The starting design is a 124-residue nanobody modelled against a helical face of the Hpt protein from Halorhodospira.

Target sequence: MSDRPVIDLEELLDNIGRDEQLADMLLERIQQDLPVRLATLRDALDRGDPEAAHQVSHPIKGALASVRAVEARECARNLDDAARTGDLATARACLPGLEQAAERLEAAIKARRARTS

Starting design: QVQLVESGGGMVQPGGSLRLSCAASGFTFSNYIMAWVRRAPGKGPEWVSTIFPRSGSTYYADSVKGRFTISRDNAKNTLYLQMNSLKPEDTALYYCARDGPGPGFPLKPKFPYWGQGTQVTVSS

Predicted complex (target, then binder):
Amino acid sequence: MSDRPVIDLEELLDNIGRDEQLADMLLERIQQDLPVRLATLRDALDRGDPEAAHQVSHPIKGALASVRAVEARECARNLDDAARTGDLATARACLPGLEQAAERLEAAIKARRARTS
Amino acid sequence: QVQLVESGGGMVQPGGSLRLSCAASGFTFSNYIMAWVRRAPGKGPEWVSTIFPRSGSTYYADSVKGRFTISRDNAKNTLYLQMNSLKPEDTALYYCARDGPGPGFPLKPKFPYWGQGTQVTVSS
Repeated sequence: MSDRPVIDLEELLDNIGRDEQLADMLLERIQQDLPVRLATLRDALDRGDPEAAHQVSHPIKGALASVRAVEARECARNLDDAARTGDLATARACLPGLEQAAERLEAAIKARRARTS
Repeated sequence: QVQLVESGGGMVQPGGSLRLSCAASGFTFSNYIMAWVRRAPGKGPEWVSTIFPRSGSTYYADSVKGRFTISRDNAKNTLYLQMNSLKPEDTALYYCARDGPGPGFPLKPKFPYWGQGTQVTVSS
């Protein structure tokens, strides 16, 4: 079950005209912003606010889809679906998986940057 | 409130150099993606360059790559643009811009916070 990459880079590049600088900027935007948005998401879930959680998780899902972060996108989708319907228990249960997928994503982005620097 | 104040513009001949500065206040400068955007007479805004706060990675429009260098000094809350080998087509009002994550998660740079701009004129 590890034949899927953390980032489907070929699909990402194909979607943006194979512009490697743009791909690196998008991945760097994820690396810059995702940790802060996950902290905001955790805060919303901690205080029991599913609408606030949805307002944070929905854009996270979209951004992860755009960079083809396969695992993290699926985790974010599951959490967002639960938050959208007010299912706090399920949304909270999804958060650790999303955080772990985000850590693997960050490692993959760092590894790519090290090879291209 | 976010304030961005550009300076360092002026008139230069083709081939000349200028260094633009942008003094930032009202936010934690070291946390934000910063950019230069320019507006030539009669044209809409054109992205010039972006610098990321943590990695320090820099990105440039093709039209300026190799000639312009973006940098930042987080201790002084200042963004810079070193412009070398200037061409008449670089004539524009240059704005310092701060990226802002809006309610979405826009991955392409969106720069809702701008300064007043500093004029650069390249002409013989």

Structures and binding effects alike are computed, not measured. Numbering is sequential along each chain, without an antibody scheme.

In the binder's CDR2 loop, Phe52 and Tyr59 lie along the target helix carrying Gln21, Met25, Glu28 and Gln32. In CDR3, Asp99 pairs with target Arg29, while Phe105 and Leu107 cover a hydrophobic patch around target Ile30 and Ala63. All mutations are in the binder.

## Candidate 1

Y59H+L107F replaces Tyr59, which rests on target Gln21, Asp24 and Met25 and hydrogen-bonds to Glu28, and Leu107, which contacts target Ile30 and Ala63. Given this pair, the model expects weaker binding than for the start. No reliable pose emerges to show which mutation is responsible.

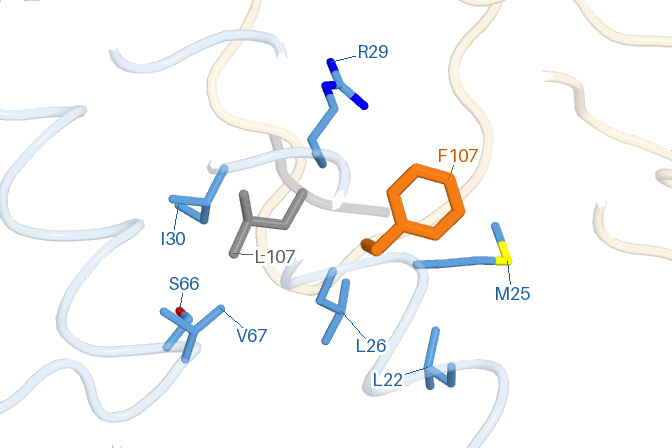
L107F overlaid on the earlier pose near target Leu26, Arg29 and Ile30, with the old side chain gray, the new one orange and target residues blue. Each close-up shows one of several predicted models, with close polar atoms joined by dashes; the text goes by what most predictions agree on, which may be fewer bonds.

## Candidate 2

D99E+G102N changes Asp99, salt-bridged to target Arg29, and Gly102, whose backbone hydrogen-bonds to target Arg37. The variant yields a predicted affinity gain and becomes the running best. Both interactions persist, although Glu99 sits near the like charge of target Asp33 and binder Asn31 loses its backbone bond to target Gln32. These contacts do not explain the gain.

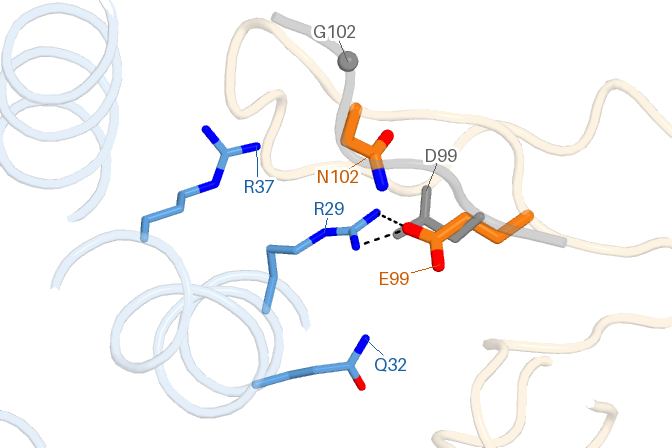
D99E+G102N with target Arg29, Gln32 and Arg37.

## Candidate 3

S55G removes a hydroxyl that hydrogen-bonds to target Glu28. Predicted affinity shows little departure from the running best, so Ser55 stays. Gly55 makes no lasting contact, but the backbone of binder Ser57 now bonds to that glutamate, perhaps compensating.

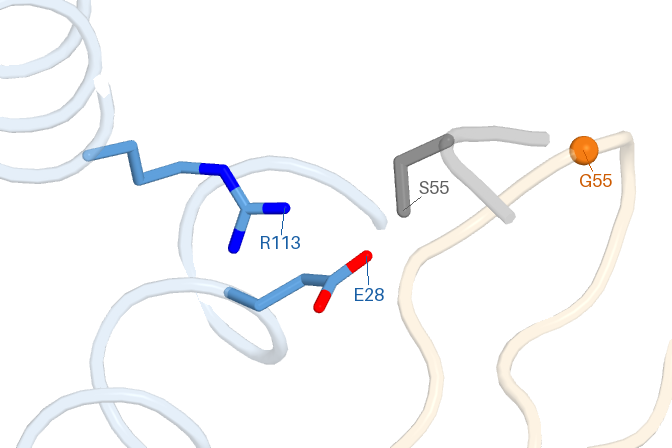
S55G with target Glu28 and Arg113.

## Candidate 4

P53G replaces a proline resting against target Gln32. For P53G, computed binding is lower, and Pro53 stays. The pose is uncertain, but glycine may both give up that contact and loosen CDR2.

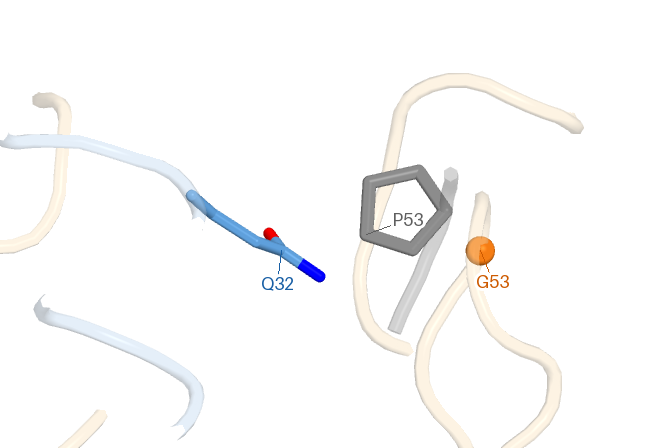
P53G with target Gln32.

## Candidate 5

N102V puts a branched side chain where the Asn102 backbone bonds to target Arg37. Given N102V, the model expects greatly diminished binding, and Asn102 stays. There is no dependable pose to inspect; valine may disfavor the backbone shape this loop needs.

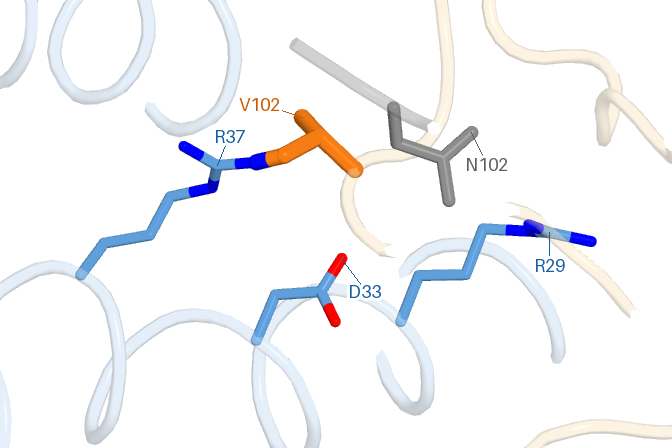
N102V with target Arg29, Asp33 and Arg37.

## Candidate 6

G104D+P106N changes Gly104, which grazes target Pro59, and Pro106, whose backbone bonds to target Arg29. The variant brings a large predicted affinity gain and becomes the running best. Asp104 and Asn106 only brush those respective partners, so direct contacts offer no explanation. Together they may reshape the loop around binder Phe105.

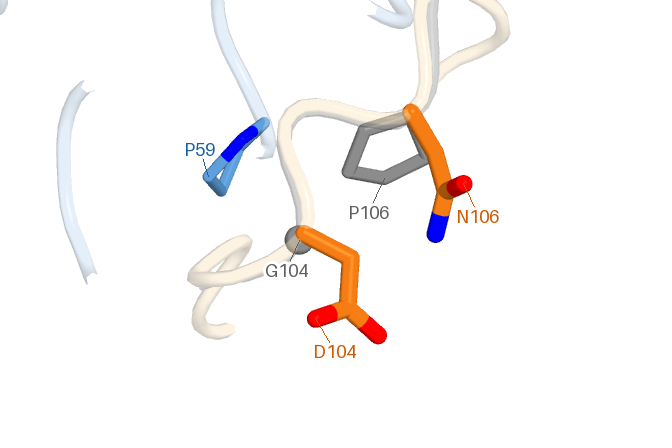
G104D+P106N with target Pro59.

## Candidate 7

F105Y+N106D alters Phe105, nestled among target Ile30, Asp33, Leu34, Arg37, Pro59, Ile60 and Ala63, and Asn106, which brushes target Arg29. Predicted affinity declines steeply from the running best, and the pair is dropped. Tyr105 loses target Leu34, Arg37, Pro59 and Ile60, Asp106 only grazes target Leu26, and binder Asn102 loses its backbone bond. A hydroxyl may suit this largely nonpolar pocket poorly, though the added charge could also contribute.

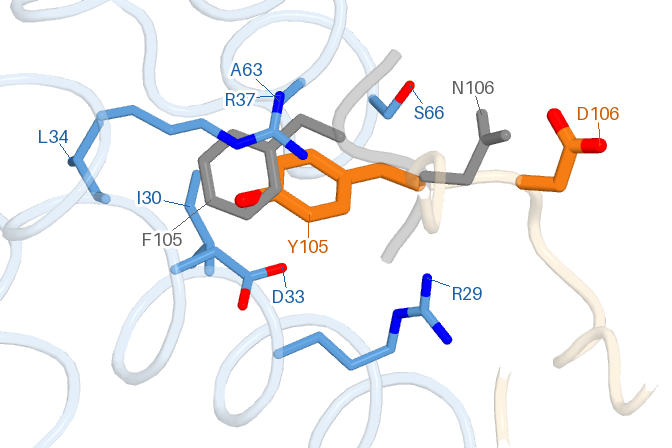
F105Y+N106D near target Ile30, Asp33 and Arg37, with the old binder overlaid on the new pose.

## Candidate 8

S55R+Y59L replaces Ser55, bonded to target Glu28, and Tyr59, lying across target Gln21, Asp24 and Met25. For this pair, modelled binding is lower, and neither is kept. Arg55 forms a salt bridge with target Glu106 but approaches target Lys110, while Leu59 no longer reaches target Gln21. Repulsion and reduced coverage may outweigh the bridge and the new hydrogen bonds from binder Arg54 and Pro103.

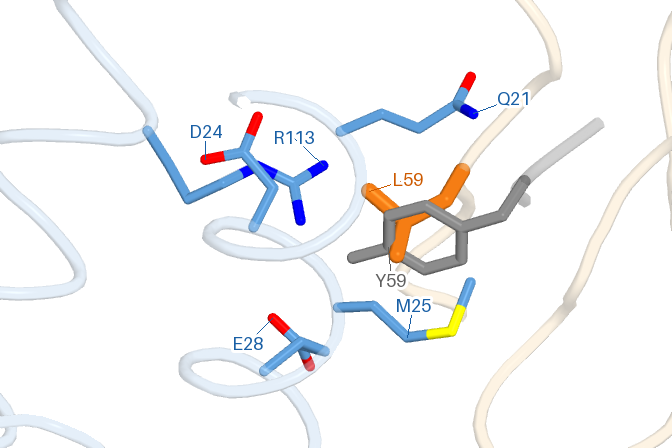
Y59L with target Gln21, Asp24, Met25 and Glu28.

## Candidate 9

N102G restores the starting glycine where the Asn102 backbone bonds to target Arg37. Given N102G, the model expects much weaker binding, so Asn102 stays. Gly102 scarcely reaches that arginine, and binder Leu107 loses target Arg29, Ile30 and Ala63. Asparagine plausibly steadies a loop shape that glycine holds loosely and valine resists.

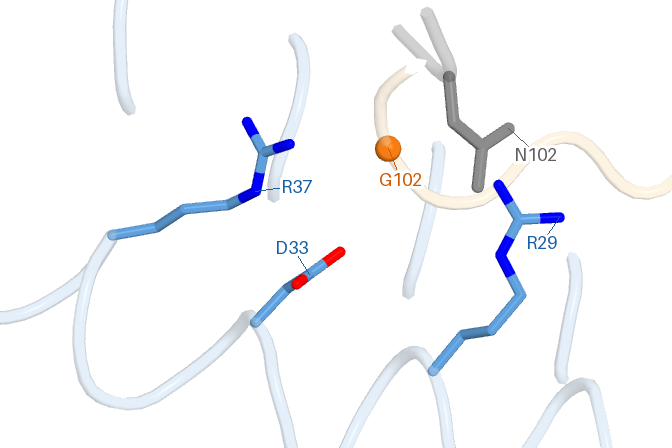
N102G near target Arg29, Asp33 and Arg37, with the old binder overlaid on the new pose.

## Candidate 10

S55G again removes the hydroxyl bonded to target Glu28, now with G104D+P106N present. The variant gives a predicted affinity gain and becomes the running best. Gly55 has no stable contact, and the binder's Ser57 backbone again takes up target Glu28. Binder Asn106 gains a backbone bond to target Arg29, while binder Arg54 loses its bond to the target Gln32 backbone. The effect of S55G apparently depends on CDR3.

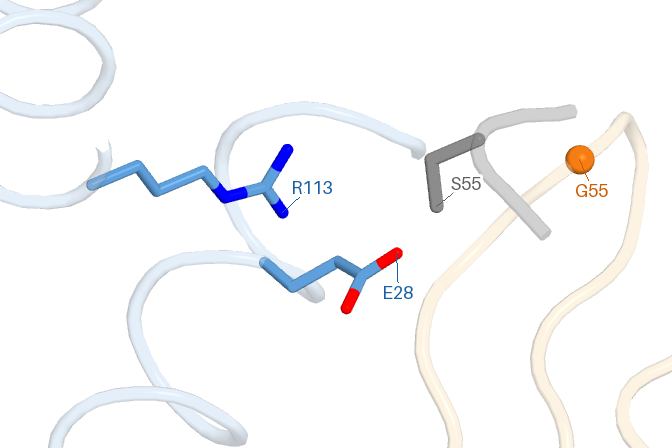
S55G with target Glu28 and Arg113.

## Candidate 11

P103L+L107F changes Pro103, skimming target Arg37 and Pro59, and Leu107, seated on target Leu26, Arg29, Ile30 and Ala63. Predicted affinity falls far below the running best, which stands. Leu103 has no lasting contact and Phe107 loses target Leu26. Binder Asn102 releases target Arg37, and binder Phe105 loses target Asp33 and Leu34, suggesting that added bulk or lost rigidity unsettles the loop.

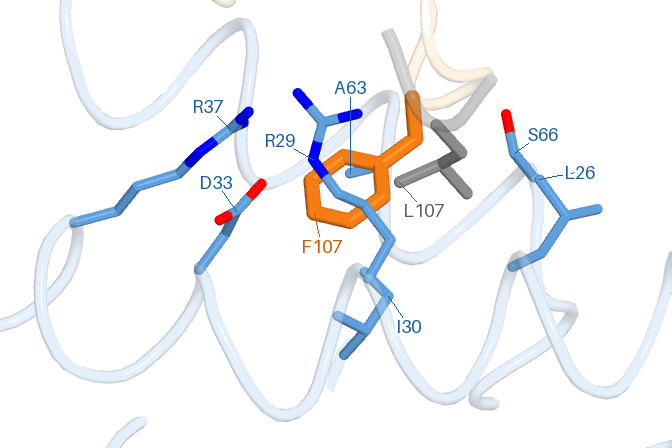
L107F with target Leu26, Arg29, Ile30 and Ala63.

## Candidate 12

F105W enlarges the ring in the pocket around target Ile30, Leu34 and Ile60. For F105W, predicted binding is lower, and Phe105 stays. Trp105 keeps the same partners and adds a hydrogen bond to target Asp33, so the contacts leave the loss unexplained. The pocket may prefer a compact, wholly nonpolar ring.

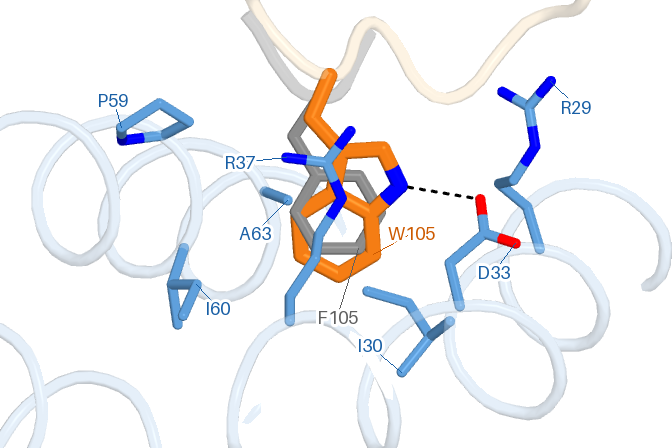
F105W with target Ile30, Asp33, Pro59 and Ile60.

## Candidate 13

F52K+N106Y replaces Phe52, covering target Met25, Glu28, Arg29 and Gln32, and Asn106, backbone-bonded to target Arg29. Given this pair, the model expects sharply diminished binding, and both are discarded. The binder cannot be placed reliably. Lysine near that arginine could be repelled, or tyrosine could crowd CDR3.

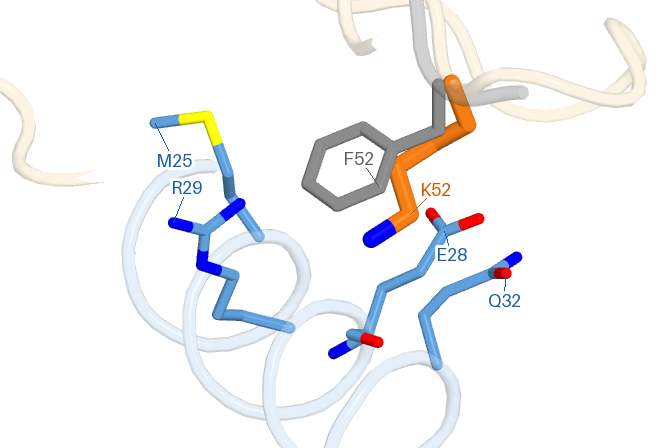
F52K overlaid on the earlier pose near target Met25, Glu28, Arg29 and Gln32.

## Candidate 14

R54T+G56N changes Arg54, hydrogen-bonded to target Gln32, and Gly56, lightly touching target Glu28 and Gln32. The variant shows a predicted affinity loss and is set aside. Neither new residue holds a contact, and target Glu28 loses its bonds to binder Tyr59 and the Ser57 backbone. New packing by binder Pro53 and Ser57 seems insufficient to compensate.

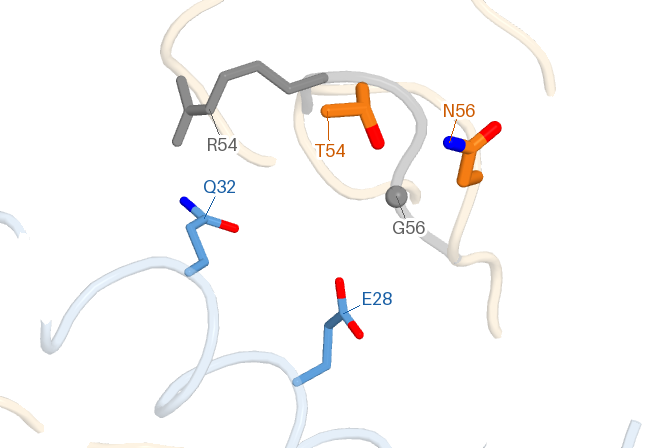
R54T+G56N with target Glu28 and Gln32.

## Candidate 15

G56L+Y59W replaces Gly56, at the edge of target Glu28 and Gln32, and Tyr59, which covers target Gln21, Asp24 and Met25 and bonds to Glu28 and the Asp24 backbone. Predicted affinity drops far below the running best, which is retained. Leu56 finds no steady partner, and Trp59 lies on the helix without hydrogen bonds. Binder Ser57 and Asn106 lose their backbone bonds and Phe105 loses target Ile30, so the cost probably spans both loops.

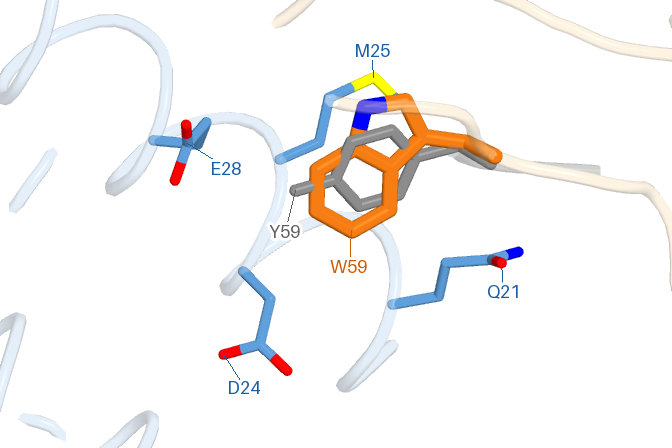
Y59W with target Gln21, Asp24, Met25 and Glu28.

## Candidate 16

D104A trims a residue that only grazes target Pro59. For D104A, predicted binding is about steady, and Asp104 stays. Alanine makes the same glancing contact, suggesting that the gain in candidate 6 does not depend on the negative charge.

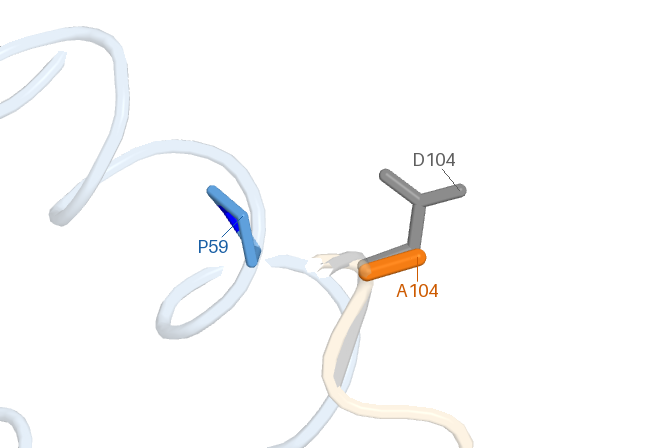
D104A with target Pro59.

## Candidate 17

F105T+P109N replaces Phe105, in the pocket around target Ile30 and Ile60, and Pro109, brushing target Met25 and Arg29. Given this pair, the model expects far weaker binding, and neither is kept. The pose shifts: Thr105 merely grazes target Leu26, Asn109 has no stable contact, and binder Tyr59, Asn102 and Asn106 lose hydrogen bonds. Vacating the pocket probably outweighs a new salt bridge from binder Lys108 to target Asp19, though P109N may share the cost.

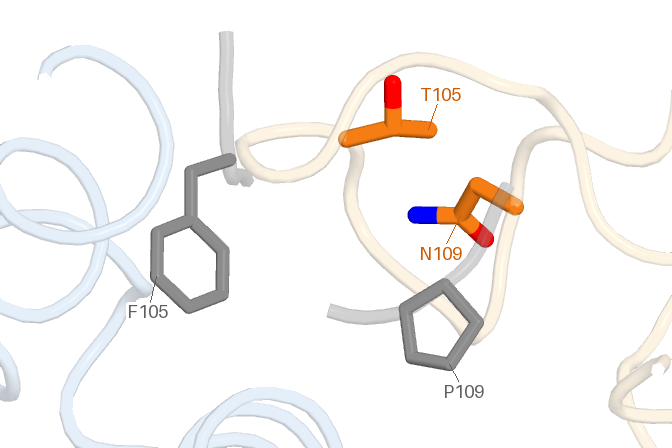
F105T+P109N with the old binder overlaid on the new pose and no target residue close enough to draw.

## Final design

Candidate 10 is the overall best, with predicted binding far better than the start. It carries S55G+D99E+G102N+G104D+P106N.

Final sequence: QVQLVESGGGMVQPGGSLRLSCAASGFTFSNYIMAWVRRAPGKGPEWVSTIFPRGGSTYYADSVKGRFTISRDNAKNTLYLQMNSLKPEDTALYYCAREGPNPDFNLKPKFPYWGQGTQVTVSS

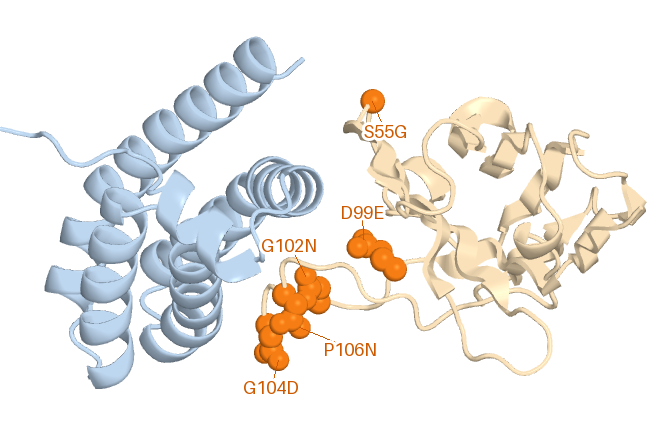
The final complex, with the target pale blue, the binder pale orange and side chains that differ from the start as orange spheres.

In the binder's CDR3, the predictions favor Phe105 in the pocket around target Ile30, Leu34 and Ile60, with aliphatic Leu107 alongside. They also favor Asn102, whose backbone holds target Arg37, over glycine or valine. Acidic Glu99 and the Asn106 backbone engage target Arg29, though neither mutation is assessed alone. Position 104 accepts aspartate or alanine.

In CDR2, the favored arrangement has aromatic Phe52 and Tyr59 against the helix around target Met25, with Ser57 and Tyr59 bonding to target Glu28 and Arg54 to target Gln32. Pro53 is preferred to glycine, and Gly55 helps alongside the final CDR3.

The predictions argue against tryptophan at binder position 105 and, from paired mutations only, against polar residues there, phenylalanine at 107, lysine at 52 and replacing Gly56 or Tyr59. An added hydrogen bond or salt bridge is not enough by itself: they favor keeping the pocket filled and both loops seated.